Side-chain swaps in a minibinder against Roseivirga lactoylglutathione lyase

The site on Roseivirga lactoylglutathione lyase posed a problem of mixed chemistry. Its strands and loops carried aliphatic, aromatic and methionine side chains among acidic residues, threonines and glycines. A binder for such a surface has to cover nonpolar groups without stranding polar ones away from water. Every structure and change in binding described here was predicted by computation, and none was measured.

The target sequence, possibly a single domain of the enzyme, was: MGNLMSKPIKKKPKQPILNWFEIPVLDLQRAVAFFNHVYDVQLEIIGTTEYAMAMLPTDTGVGGALVMGQGCIPSETGVLIYLNAVDDMEVMLERIEQAGGRVIMRKTIISDDSGYFSLFIDSEGNKLALHSNI

The starting minibinder, of 87 residues, was: GVISLEEAAERLARLIEKHPYQFMFVYKFIYRVELSSPAAAVELARAILERLRKLLSSPKAAGFSEEDREDIEAVLGFLEDFLERNR

Predicted complex (target, then binder):
Amino acid sequence: MGNLMSKPIKKKPKQPILNWFEIPVLDLQRAVAFFNHVYDVQLEIIGTTEYAMAMLPTDTGVGGALVMGQGCIPSETGVLIYLNAVDDMEVMLERIEQAGGRVIMRKTIISDDSGYFSLFIDSEGNKLALHSNI
Amino acid sequence: GVISLEEAAERLARLIEKHPYQFMFVYKFIYRVELSSPAAAVELARAILERLRKLLSSPKAAGFSEEDREDIEAVLGFLEDFLERNR
Repeated sequence: MGNLMSKPIKKKPKQPILNWFEIPVLDLQRAVAFFNHVYDVQLEIIGTTEYAMAMLPTDTGVGGALVMGQGCIPSETGVLIYLNAVDDMEVMLERIEQAGGRVIMRKTIISDDSGYFSLFIDSEGNKLALHSNI
Repeated sequence: GVISLEEAAERLARLIEKHPYQFMFVYKFIYRVELSSPAAAVELARAILERLRKLLSSPKAAGFSEEDREDIEAVLGFLEDFLERNR
């Protein structure tokens, strides 16, 4: 089911469109260290030198992974993924900077009903967002 | 870092043991490795197949539900078919 603040008002949604996402990385160990620090987790690497991933924790909704291999090219342009700010957003932004990322937009309100977002560049050069309700 | 082919096979087999419903990742890893190195994909497929066959013949197999067993057997079929097509 959708996890943002809005509820369907007019029609029941048919099927969710997004089932899985992947964040391309160049150095999976470096990316895992970055996400471990920012999220205070311990991601496991699965795969080979030709293709490997580290799955991001999720028990509900859409899951995803950090992925390394042929064709996995980080970019500041393209699809923007809004990740859950599981801790206070400003604290997480500090961890991002400590871990070698770069904050490009600090905590900014979307609306009273939609919460807050921020933008950053991860250790690999991807532009990503954080989202929180508070 | 660098993970040996045997260690990768071990980790993928453990993924299937713990979460059989995630069996499609084996398909994904085999095909993605094949893009870079067909020989490595064959070696990985053989190593995973060996480990999953051992899993199904072990006492641990008694703990799998029918659905879990079907998922594991689907992976075995995929690996066997992949190896046949590549030899």

Each mutant was made from the running best, initially the starting design, and compared with it. Residues belong to the binder unless identified as the target's. The starting design could not be placed on the target with confidence.

1. S36I+S37G+L44F came out behind in the prediction. The swaps removed hydroxyls from helix 2 and the following loop and put an aromatic ring into helix 3. Neither design had a dependable binding geometry, so no contact could explain the loss.

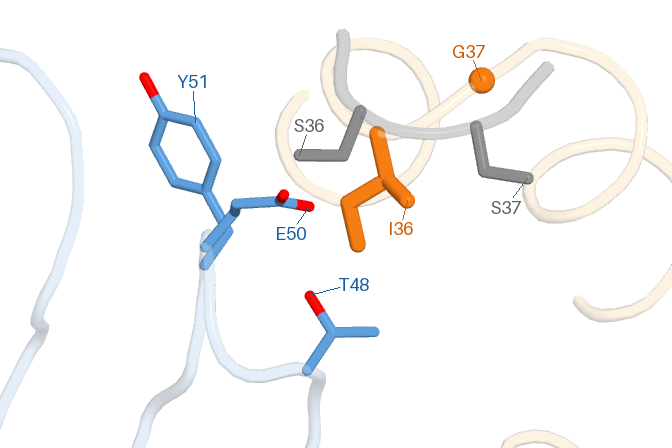
S36I+S37G near target Thr48, Glu50 and Tyr51, with the old binder laid onto the new pose and, as in all close-ups, old side chains gray, new ones orange and target residues blue. Each close-up shows one of several predicted models, with close polar atoms joined by dashes; the description keeps to bonds found in a majority of the models.

2. A8Y+F29L+S36M underperformed in silico. Helix 1 gained a bulky phenol, while helix 2 traded a ring for leucine and a serine for methionine. The binder's placement remained uncertain, leaving the cause unknown.

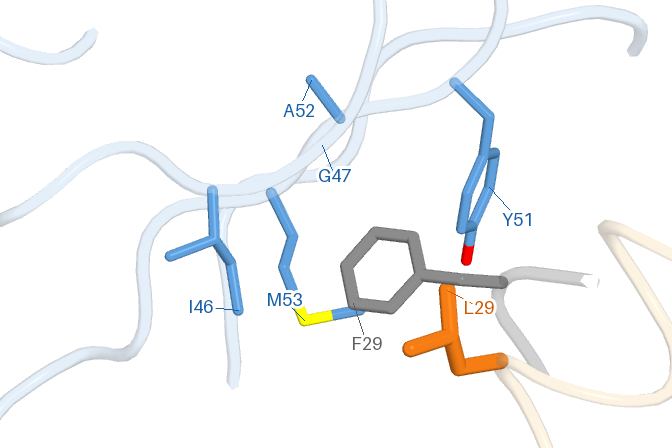
F29L with target Ile46, Gly47, Tyr51, Ala52 and Met53.

3. F29L+R32I+L76R was predicted to impair binding. It made two helix 2 positions aliphatic and introduced a charge in helix 5. Arginine in place of leucine can disturb a helical core, but there was no reliable complex against which to check that idea.

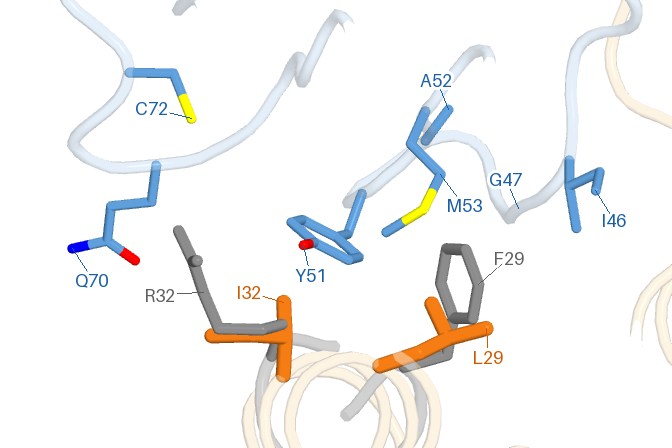
F29L+R32I among target Ile46, Tyr51, Met53, Gln70 and Cys72.

4. I3L+F29Y+R32E was inferior by the score. Alongside a conservative swap in the N-terminal loop, it added a hydroxyl at position 29 and reversed the charge at position 32, both in helix 2. No credible interface emerged.

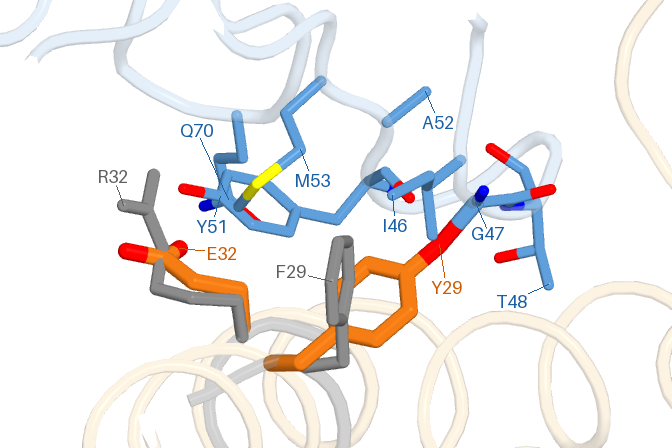
F29Y+R32E with target Ile46, Thr48, Tyr51, Met53 and Gln70.

5. With I3R+F25W+L44P, the prediction put the mutant behind. The N-terminal loop acquired a charge, helix 2 a larger ring and helix 3 a proline. Proline lacks the amide hydrogen a helix relies on and may have harmed the fold, although the uncertain docking allowed no firm explanation.

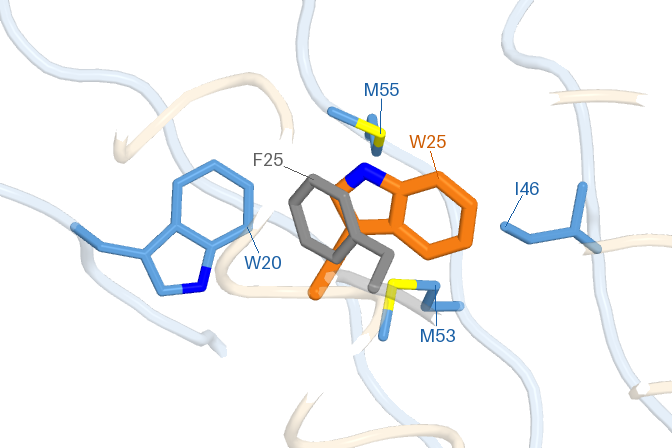
F25W beside target Trp20, Ile46, Met53 and Met55.

6. G1L+A8D+R32V underperformed the starting design in silico. It placed leucine at the N-terminus, a carboxylate in helix 1 and a short branched side chain in helix 2. There were no trustworthy contacts to compare.

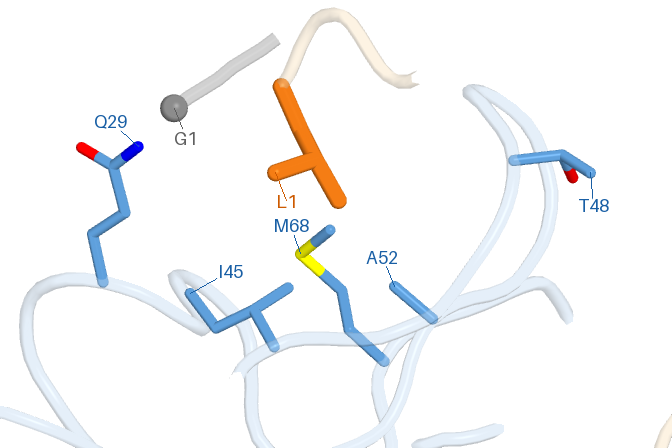
G1L near target Gln29, Ile45, Thr48, Ala52 and Met68.

7. The mutant R11Q+F25E+V33W was inferior by the score. Helix 1 lost a positive charge, and helix 2 exchanged a phenyl ring for an acid while gaining an indole farther along. How either design met the target was unresolved.

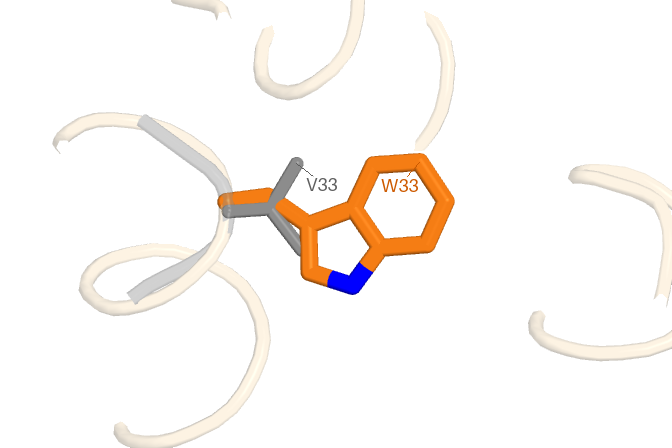
V33W, with the old binder laid onto the new pose and no target residue near enough to draw.

8. I3L+K28R+F29M was predicted to impair binding. The swaps kept loop position 3 and helix 2 position 29 nonpolar, and position 28 positive. Again no well-defined complex was available to explain the result, and the starting design remained the running best.

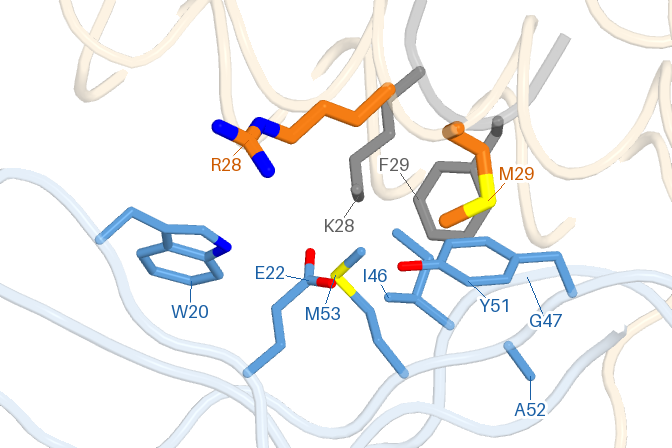
K28R+F29M with target Trp20, Glu22, Ile46, Tyr51 and Met53.

9. I3M+R32Y+L35K came out ahead in the prediction and became the running best. Unlike its parent, it could be placed on the target with confidence. Met3, in the N-terminal loop, lay against target Ile45 and Ile46. In helix 2, Tyr32 met target Tyr51, while Lys35 only grazed target Gln70. A flexible thioether plausibly suited the isoleucines, and an aromatic ring the target's tyrosine, but the gain could not be assigned to any one swap.

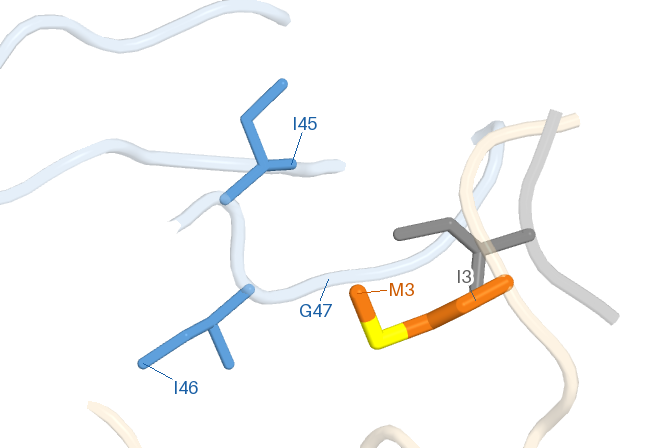
I3M beside target Ile45, Ile46 and Gly47.

10. V2N+A8V+H19Y was predicted to improve binding and was carried forward. In the N-terminal loop, Val2 had rested on target Gly47, Thr48 and Ala52, whereas Asn2 found no lasting partner. Val8 in helix 1 kept alanine's contact with target Gly47. Loop residue Tyr19 pressed against target Met55, which histidine had only brushed. Elsewhere, Lys35 gained a hydrogen bond to target Gln70, and Met3 left target Ile45. Better coverage of the target's methionine and the new hydrogen bond may have outweighed the lost packing.

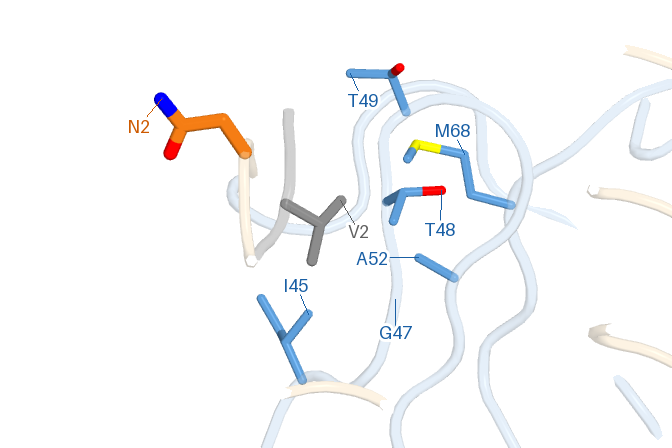
V2N with target Ile45, Gly47, Thr48, Thr49, Ala52 and Met68.

11. Y21N+K28S+F29A outperformed the running best in silico by a wide margin and replaced it. Loop residue Tyr21 had skimmed target Thr58, while Asn21 hydrogen-bonded to the backbone of target Thr60. In helix 2, the salt bridge from Lys28 to target Glu22 gave way to a hydrogen bond from Ser28. Phe29 had touched target Ile46, Gly47, Tyr51, Ala52 and Met53, and of these Ala29 reached only the tyrosine. The N-terminal loop also engaged differently: Asn2 settled against target Thr49 and bonded to its backbone, and Met3 formed a main-chain hydrogen bond with target Gly47. Hydrogen bonds from Arg11, Lys35 and Ser36 to the target's Ile45 backbone, Gln70 and Glu50, respectively, disappeared. The smaller side chains may together have let the binder seat itself better against the target's loops, though their separate effects were unknown.

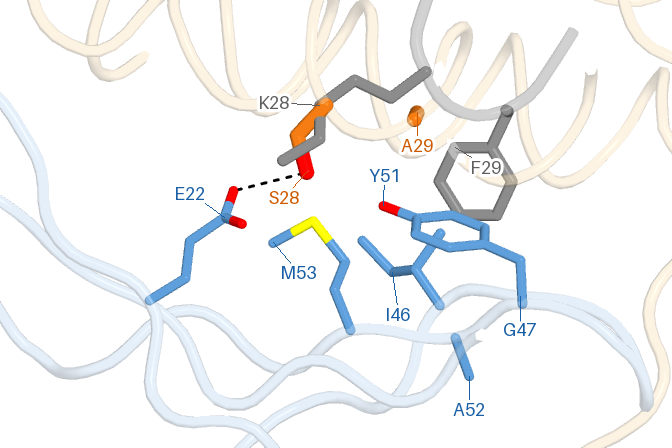
K28S+F29A among target Glu22, Ile46, Gly47, Tyr51, Ala52 and Met53.

12. V8L+R11P+L12R came out far behind in the prediction. All three original helix 1 residues had leaned on target Ile46, with Val8 also touching target Gly47 and Arg11 forming a salt bridge to target Glu44. The mutant could no longer be positioned reliably. Proline probably distorted the helix while removing the ion pair, and arginine brought charge to a nonpolar contact. Crowding by Leu8 was also possible.

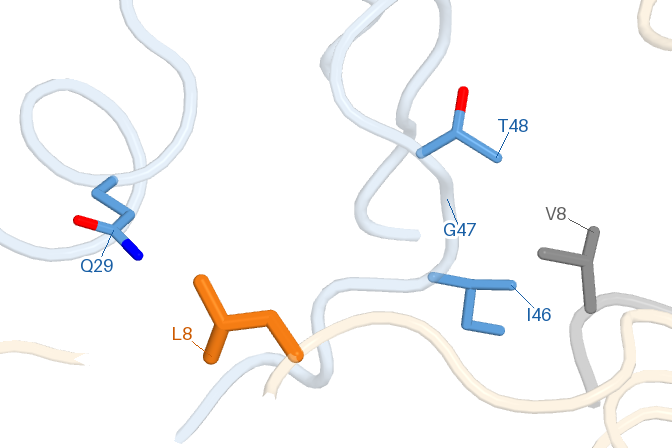
V8L near target Gln29, Ile46, Gly47 and Thr48, with the mutant laid onto the earlier design's pose.

13. G1Q+A29F+Y32L finished about level in the prediction and was not adopted. Terminal Gln1, like glycine, made only glancing contact around the target's Ile45 to Thr49 loop and Gln29. In helix 2, Phe29 reached target Ile46, Gly47 and Met53 instead of target Tyr51. Leu32 kept tyrosine's contacts with target Tyr51, Val67 and Gly69, and exchanged target Cys72 for Met53. Phe25 gained packing against target Ile46, Ala54 and Ala65. Meanwhile Leu15 left target Ile46, Tyr19 left target Thr58, and Asn21 lost its bond to target Thr60. Gains and losses apparently cancelled, suggesting that neither Ala29 nor Tyr32 was indispensable when the two changed together.

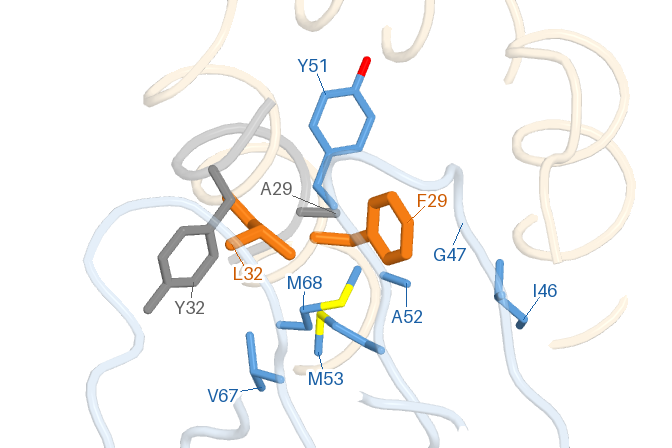
A29F+Y32L with target Ile46, Gly47, Tyr51, Met53 and Val67.

14. N2P+Y32E+K35A was far inferior by the score. Pro2 touched target Thr48 and Thr49 but lacked asparagine's hydrogen bond to that loop. In helix 2, Glu32 retained only target Tyr51, giving up target Val67, Gly69 and Cys72, while Ala35 met target Gln70 as lysine had. A carboxylate on this largely nonpolar patch was a likely liability, consistent with mutant 4, although it was never tested alone.

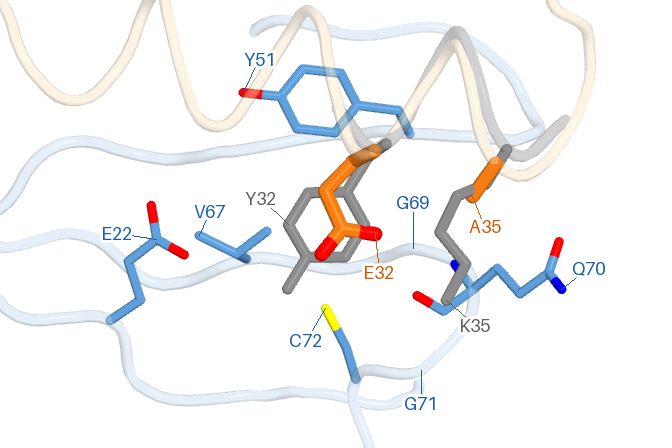
Y32E+K35A among target Glu22, Tyr51, Val67, Gly69, Gln70 and Cys72.

15. M3W+S28D+K35F was predicted to impair binding severely. Loop residue Trp3 preserved methionine's contacts, adding packing against target Gly47 and a hydrogen bond to the backbone of target Ile45. In helix 2, Phe35 stayed against target Gln70, but Asp28 put a negative charge beside target Glu22, where serine had made a hydrogen bond. Asn2 also lost its packing against target Thr49, as did Val33 against target Tyr51. Repulsion between the acids was the most evident explanation, though the bulky rings may have contributed.

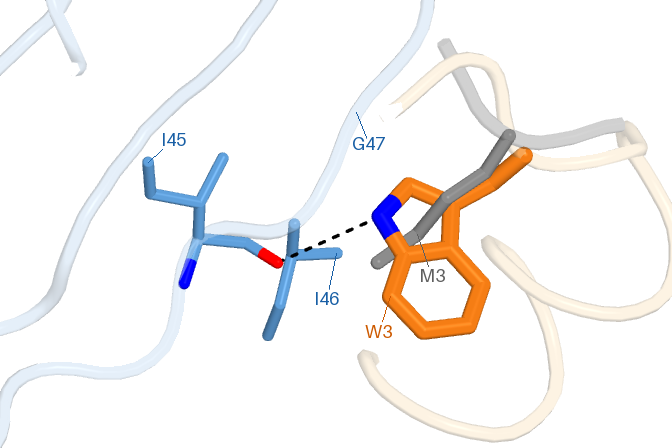
M3W beside target Ile45, Ile46 and Gly47.

16. N2H+L15W+Q22F greatly underperformed in silico. His2 remained against target Thr49 without the backbone hydrogen bond. Trp15 in helix 1 kept leucine's contacts with target Ile46 and Met55, added target Met53 and Ala54, and bonded to target Glu44. Loop residue Gln22 had lain on target Met55 and hydrogen-bonded to the backbones of target Gly61 and Gly63. Phe22 instead covered target Trp20, Thr58 and Gly61 through Gly63, and Met24 gained contact with target Asn19. The broader packing may have failed to repay the cost of covering backbone groups without offering them partners.

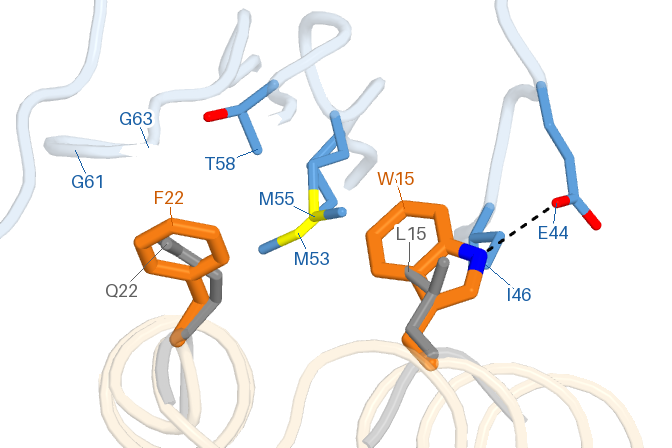
L15W+Q22F with target Glu44, Ile46, Met53, Met55, Thr58, Gly61 and Gly63.

17. N2V+M3I+N21Q fell far behind in the prediction. All three swaps lay in loops, and the first two restored starting residues. Val2 lost hold of target Thr49. Ile3 merely brushed target Gly47 and Thr48, without methionine's main-chain hydrogen bond or its packing against target Ile46. Gln21, one methylene longer than asparagine, grazed target Asp59 and Thr60 and made no bond to the backbone. These losses suggested that the loop contacts depended on side-chain length and shape as well as polarity.

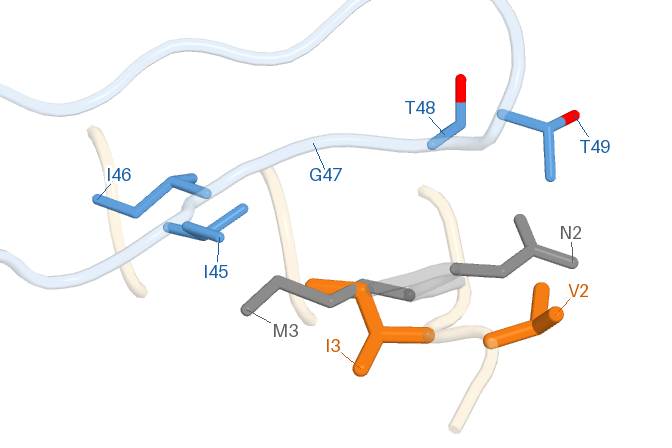
N2V+M3I along target Ile45, Ile46, Gly47, Thr48 and Thr49.

Mutant 11 was the best design overall, with the sequence: GNMSLEEVAERLARLIEKYPNQFMFVYSAIYYVEKSSPAAAVELARAILERLRKLLSSPKAAGFSEEDREDIEAVLGFLEDFLERNR

It carried V2N+I3M+A8V+H19Y+Y21N+K28S+F29A+R32Y+L35K, came out far ahead of the starting design in the prediction, and had a confidently modelled interface.

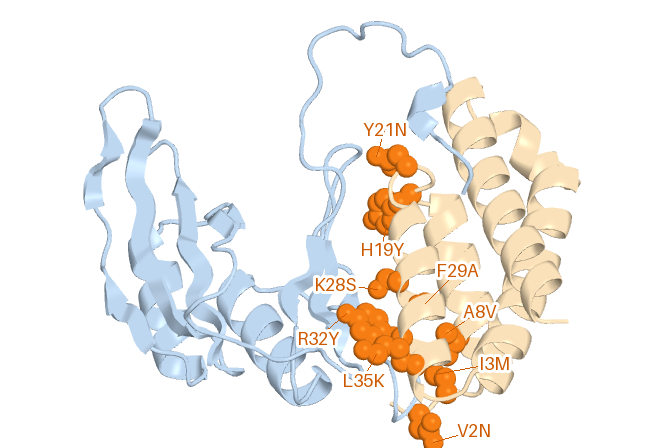
The final complex, with the target pale blue, the binder pale orange and side chains that differ from the start as orange spheres.

Taken together, the predictions favored a binder that covered the target's nonpolar residues and supplied hydrogen bonds to the surrounding loops. Met3, Val8, Arg11, Leu12 and Leu15 gathered around target Ile46, with Arg11 also pairing with target Glu44. Leu15 and Tyr19 covered target Met55, Met24 and Phe25 met target Trp20, and Phe25 also reached target Met53. Positions 29, 32 and 33 lay against target Tyr51. Uncharged packing residues were favored here, with Ala29 and Tyr32 faring about as well as Phe29 and Leu32, although isoleucine or valine at position 32 had not rescued the early mutants.

At the polar contacts, the predictions favored neutral side chains of suitable reach: Asn2 for the backbone of target Thr49, Asn21 for that of target Thr60, Gln22 for those of target Gly61 and Gly63, and Ser28 for the carboxylate of target Glu22. Because swaps always came in groups, each preference remained an inference. The predictions disfavored combinations that put an acid at position 28 or 32, introduced proline into a helix, charged position 12, or gave up the backbone hydrogen bonds at positions 2 and 22 for extra bulk.